Mutating a nanobody against an Amycolatopsis histidine phosphatase family protein

The target is a histidine phosphatase family protein from Amycolatopsis, or possibly one domain of it, and the binder is a 118-residue nanobody.

Target sequence: MDAPRRLIVVRHAKSDWTDDLPDHDRPLAPRGLRAAPKLGRWLVDAGYVPELVFCSTARRTRETWQHVAGELPAAPPVTFDEDLYGADVPELLNAASRTPPEVTAVALVAHEPGVSDLTLHLAGHGDDTRAVQVKFPTGAAAVLETTDPWDALAAAKLVAFFRPREA

Starting nanobody: QLQLVESGGGLVQAGGSLRLSCTASGSTSKMGWFRQGPGKEREFVASINRSGRYKYYADSVKGRFTISRDNAKNTLYLQMNSLKSEDTAVYYCAAREPGAEGRDFDHWGKGTRVTVSS

The site on the target includes Asp23, Arg60, Glu82, Asp83, Pro90, Glu91, Asn94, Pro113, Ser116 and Asp117 in helices, Arg11 on a strand, and His12, Tyr85, Gly86, Asp88 and Glu112 in loops. Numbering runs sequentially along each chain and follows no antibody scheme.

Every structure and effect on binding here is computed by a predictive model rather than measured. All mutations are in the binder, and each mutant is compared with the parent sequence, meaning the best design up to that point.

G99F, in CDR3, is computed to be negative for binding against the starting sequence. It swaps a flexible glycine for a bulky ring, but neither version can be placed reliably on the target, so contacts cannot explain the result.

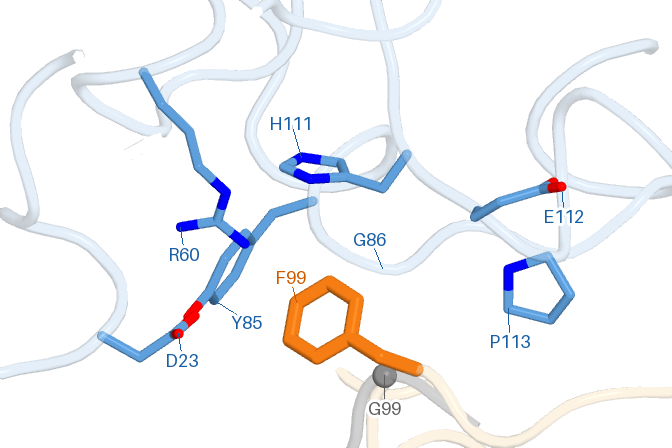
G99F near target Asp23, Arg60 and Tyr85, with the old binder laid onto the new pose, the old residue in gray, the new one in orange and target residues in blue. Only one of the repeated predictions is pictured each time, with dashes for its possible hydrogen bonds; only those that persist from model to model count as bonds in the text.

The G102P mutant's predicted binding underperforms the parent sequence. Proline would restrict the CDR3 backbone, though with both binding modes uncertain, that explanation is only a guess.

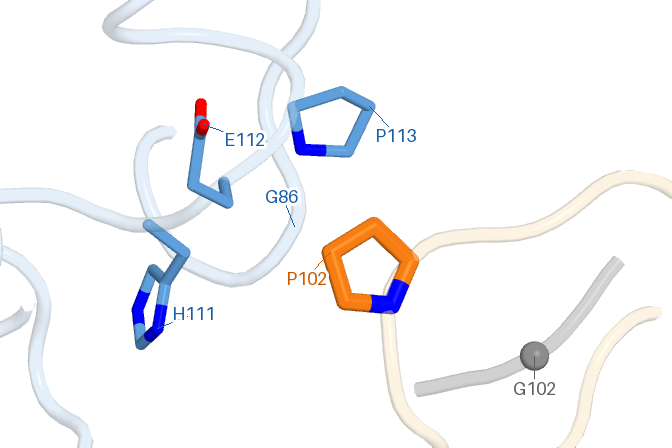
G102P near target His111, Glu112 and Pro113, with the old binder laid onto the new pose.

Once S51T is introduced in CDR2, the modelled interaction strengthens. The nanobody now has a well-defined position, with Thr51 resting against target Glu82 and Asp83 and hydrogen bonding to Asp83. Threonine keeps serine's hydroxyl and adds a methyl group, which probably improves the fit. This mutant becomes the parent sequence.

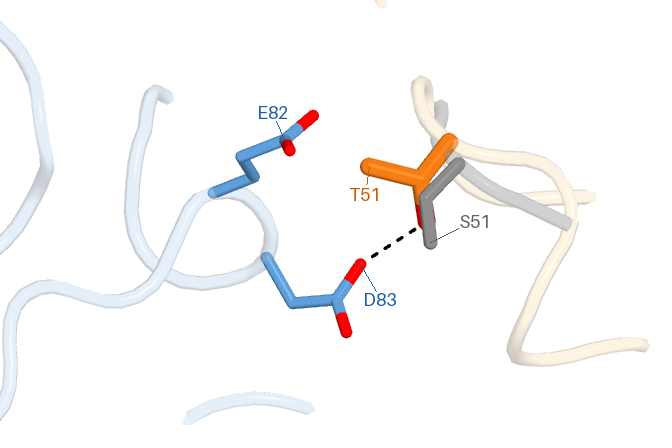
S51T beside target Glu82 and Asp83.

One would expect the Y56D mutant, altered just past the CDR2 loop, to bind more tightly than the parent sequence. Tyr56 lies against target Pro90 and hydrogen bonds to Glu91, whereas Asp56 makes no lasting contact. Elsewhere, binder Arg53 trades packing against target Asp83 for a salt bridge with Glu82, and binder Arg103 loses its packing against target Asp117. The benefit may therefore be indirect, arising from how the neighbors settle. Y56D is carried forward with S51T.

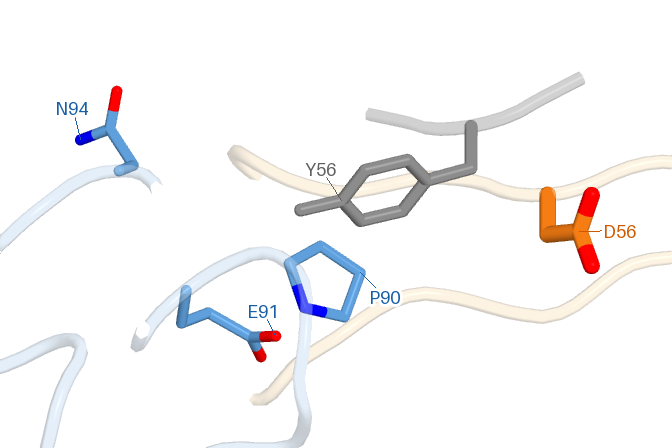
Y56D with target Pro90, Glu91 and Asn94.

For the R50V mutant, in CDR2, predicted affinity declines. Arg50 forms a salt bridge with target Glu82, hydrogen bonds to its backbone and leans on Tyr85. The short, uncharged valine only grazes those two residues, which likely accounts for the loss.

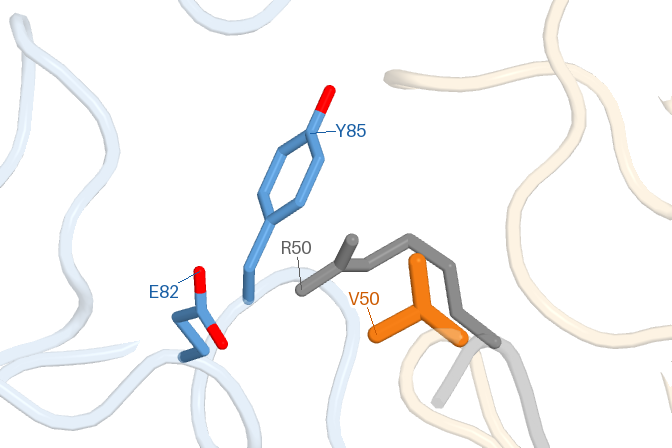
R50V beside target Glu82 and Tyr85.

If the binder undergoes Y54F, also in CDR2, its complex is predicted to form far more readily. Tyr54 sits against target Pro90, Glu91 and Asn94, with a hydrogen bond to Asn94. Phe54 gives up that bond, keeps the packing and also reaches Asp83. The ring may seat better without a hydroxyl to accommodate, so a modelled hydrogen bond is not always worth preserving. The parent sequence is now S51T/Y54F/Y56D.

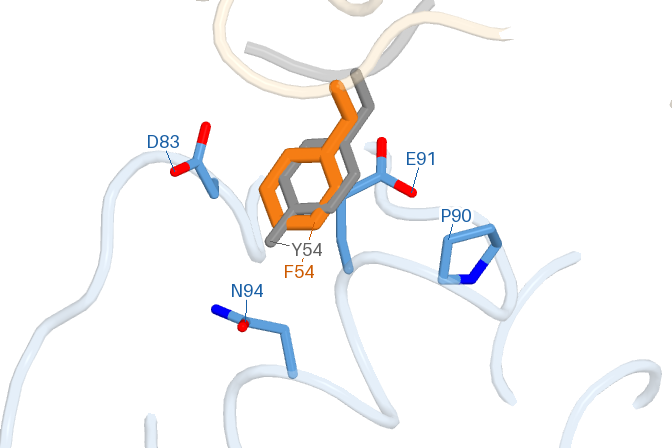
Y54F among target Asp83, Pro90, Glu91 and Asn94.

Computed against this parent sequence, R50W is negative for binding. Tryptophan still lies against target Tyr85 but loses arginine's salt bridge and backbone hydrogen bond to Glu82. Packing alone seems insufficient here.

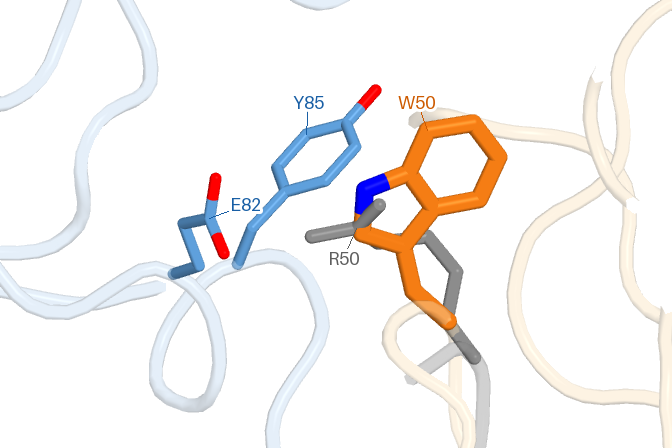
R50W beside target Glu82 and Tyr85.

The R50K mutant's modelled binding falls short of the parent sequence. Lysine keeps the charge yet holds on to neither Glu82 nor Tyr85 of the target. Taken with valine and tryptophan, this suggests that the position depends on arginine's reach and its flat, hydrogen-bonding guanidinium group.

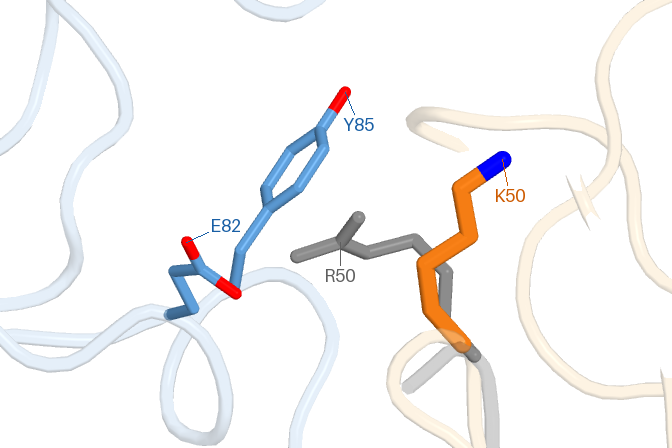
R50K with target Glu82 and Tyr85.

Once G99R is introduced, the predicted interaction weakens. Gly99 only skims target Asp23, Arg60 and Tyr85. Arg99 presses against Asp23, and binder Ala100 gains a backbone hydrogen bond to that residue plus packing with target Tyr85 and His111. However, binder Arg50 comes off Tyr85, and binder Arg96 and Glu101 lose their salt bridges to target Asp88 and Arg11. The new contacts apparently do not repay those losses. Since phenylalanine also fares worse, the loop may need a small residue here.

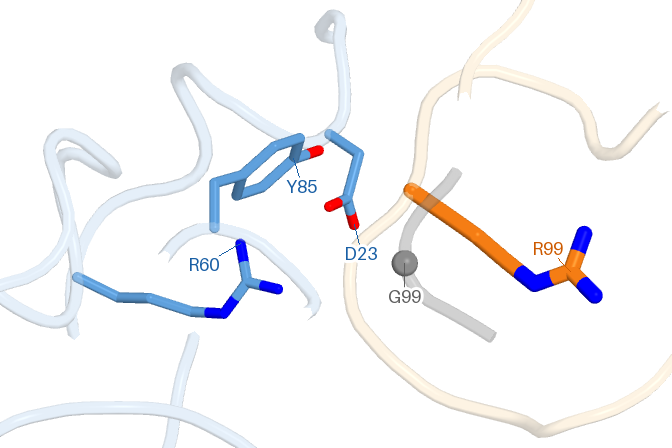
G99R with target Asp23, Arg60 and Tyr85.

One would expect the G102L mutant to bind about as tightly as the parent sequence. Leucine, like glycine, merely brushes target Pro113, so the added hydrophobic surface seems to go unused. Gly102 stays.

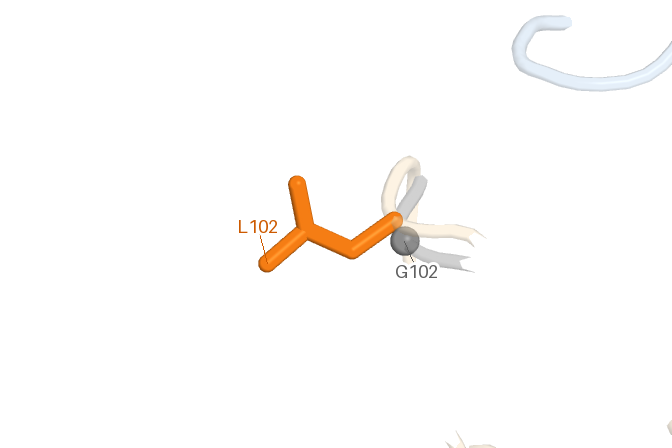
G102L, with no target residue near enough to be drawn.

For the T51S mutant, which restores the starting residue, computed affinity declines sharply. Serine keeps the hydrogen bond to target Asp83 but loses the packing against Glu82 and Asp83. That points to the methyl group as the source of threonine's advantage.

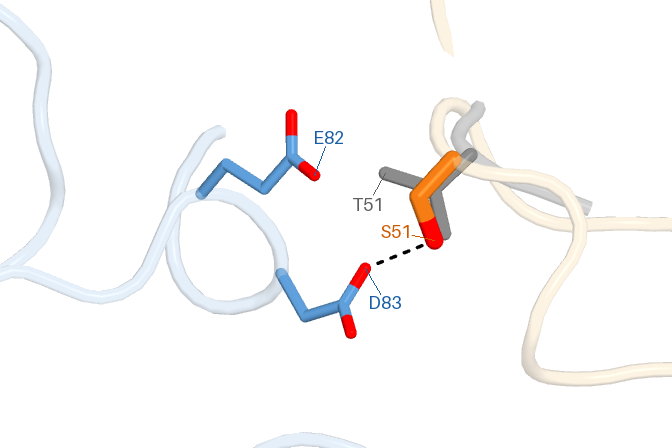
T51S beside target Glu82 and Asp83.

If the binder undergoes E101K in CDR3, the complex is expected to form far less readily. Glu101 makes a salt bridge with target Arg11 and rests against Glu112. Lys101 finds no stable partner, and the nanobody shifts on the target. Although the site is mostly acidic, this position faces an arginine, which would plausibly repel lysine.

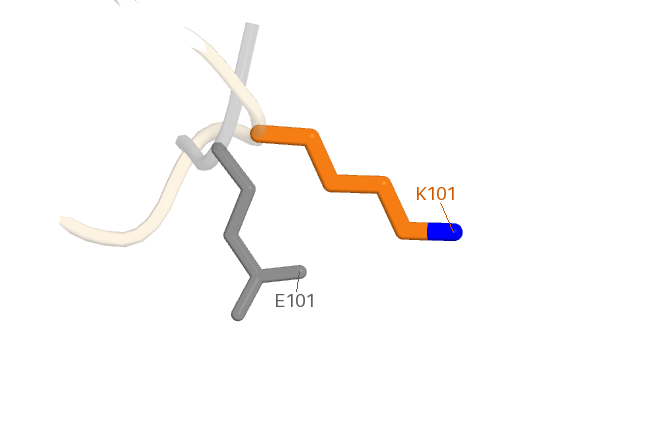
E101K, with the old binder laid onto the new pose and no target residue near enough to be drawn.

P98W, in CDR3, is computed to be strongly negative for binding. Pro98 lightly contacts target Asp23 and Tyr85. Trp98 settles against Tyr85, and binder Arg96 gains a hydrogen bond to the backbone of target Gly86. Meanwhile, binder Arg50 loses its hydrogen bond to the backbone of target Glu82, and binder Glu101 its packing with target Glu112. Proline may be holding the loop in a shape that suits those other contacts.

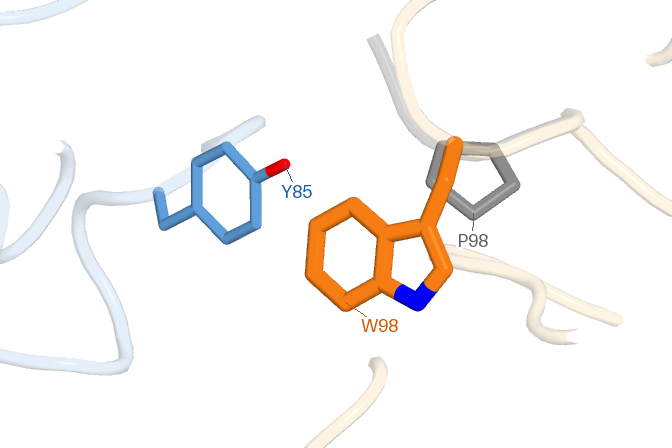
P98W beside target Tyr85.

The R96Y mutant's predicted binding underperforms the parent sequence by a wide margin. Arg96, near the start of CDR3, forms a salt bridge with target Asp88. The neutral tyrosine makes no persistent contact, so the missing charge pair is the likely cause.

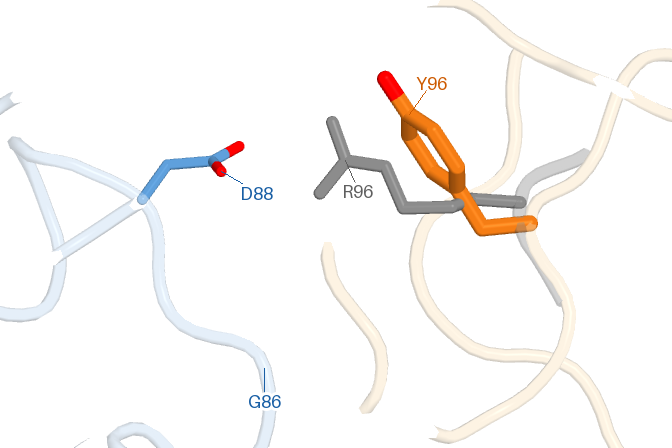
R96Y with target Gly86 and Asp88.

Once N49Y is introduced in CDR2, the modelled interaction weakens greatly. Asn49 hydrogen bonds to target Asp83, whereas with tyrosine the nanobody can no longer be placed with confidence. The ring may be too large for the space, but there are no dependable contacts to confirm it.

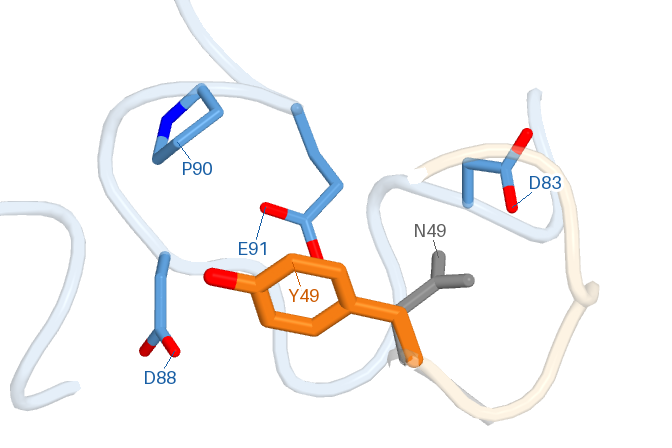
N49Y laid onto the parent sequence's pose, with target Asp83, Asp88, Pro90 and Glu91.

One would expect the K30N mutant, in CDR1, to bind far more weakly than the parent sequence. The salt bridge from Lys30 to target Asp88 becomes a hydrogen bond from a neutral side chain. As with R96Y, the implication is that Asp88 prefers positively charged partners.

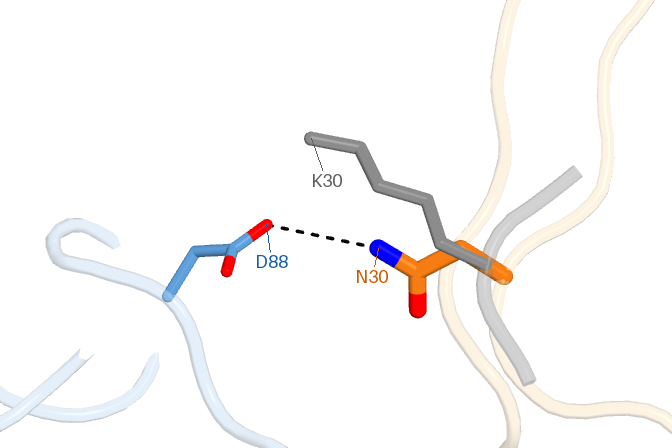
K30N beside target Asp88.

For the R103K mutant, in CDR3, predicted affinity holds about steady. Both side chains lie against target Pro113 and form a salt bridge with Asp117, and lysine adds some packing against Asp117. Unlike position 50, this one seems content with either basic residue. The parent sequence keeps Arg103.

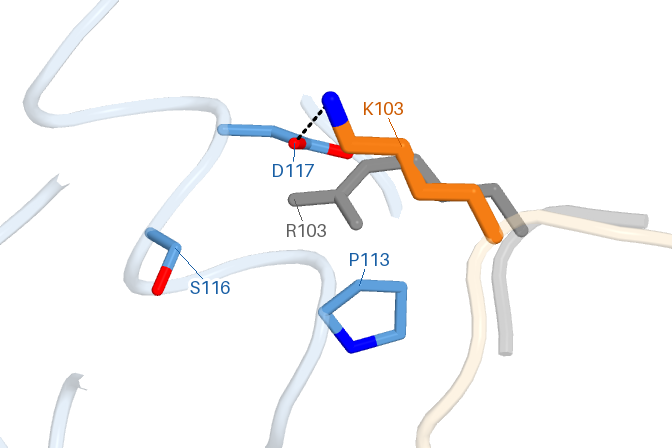
R103K with target Pro113, Ser116 and Asp117.

If the binder undergoes G102Y, the complex is predicted to form about as readily as before. Tyrosine has only the same glancing contact with target Pro113 as glycine, and it is not kept. With leucine and tyrosine both tolerated, proline's earlier cost may reflect its backbone more than its size, though it is tested only in the starting sequence.

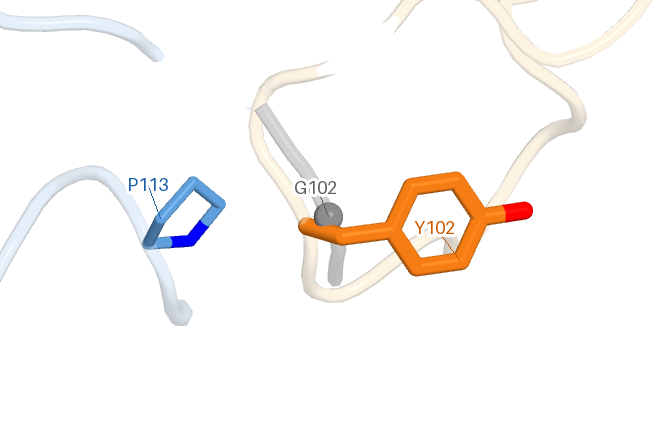
G102Y near target Pro113.

The best design overall is S51T/Y54F/Y56D, which has a confidently modelled interface and is predicted to bind far better than the start.

Final sequence: QLQLVESGGGLVQAGGSLRLSCTASGSTSKMGWFRQGPGKEREFVASINRTGRFKDYADSVKGRFTISRDNAKNTLYLQMNSLKSEDTAVYYCAAREPGAEGRDFDHWGKGTRVTVSS

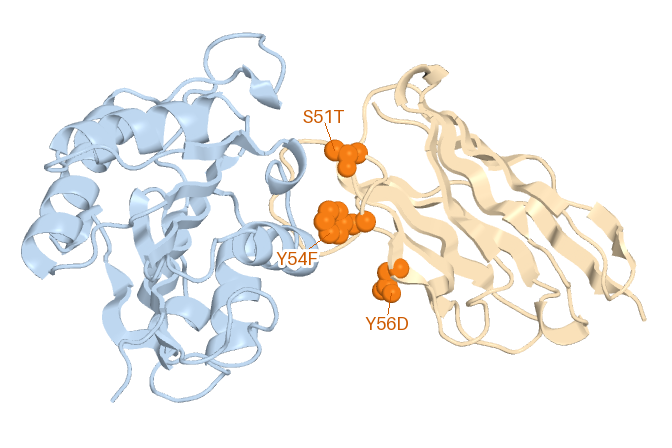
The whole final complex, with the target in pale blue, the binder in pale orange and the side chains that differ from the start as orange spheres.

For this target, the predictions favor a binder that matches charges locally. That means Lys30 and Arg96 facing target Asp88, arginine specifically at 50 facing Glu82 and Tyr85, arginine or lysine at 103 facing Asp117, and an acidic Glu101 facing Arg11. Binder Arg53 also pairs with target Asp83 in the final model, though no mutant tests it. Around Asp83 they favor a close fit, with a small polar Asn49, threonine over serine at 51, and phenylalanine over tyrosine at 54, where the ring also covers target Pro90, Glu91 and Asn94.

Aspartate is preferred to tyrosine at binder position 56 despite having no lasting contact, and position 102 accepts leucine or tyrosine without gain. The predictions argue against bulky residues at 49, 98 and 99, proline at 102, and trading established salt bridges for extra packing.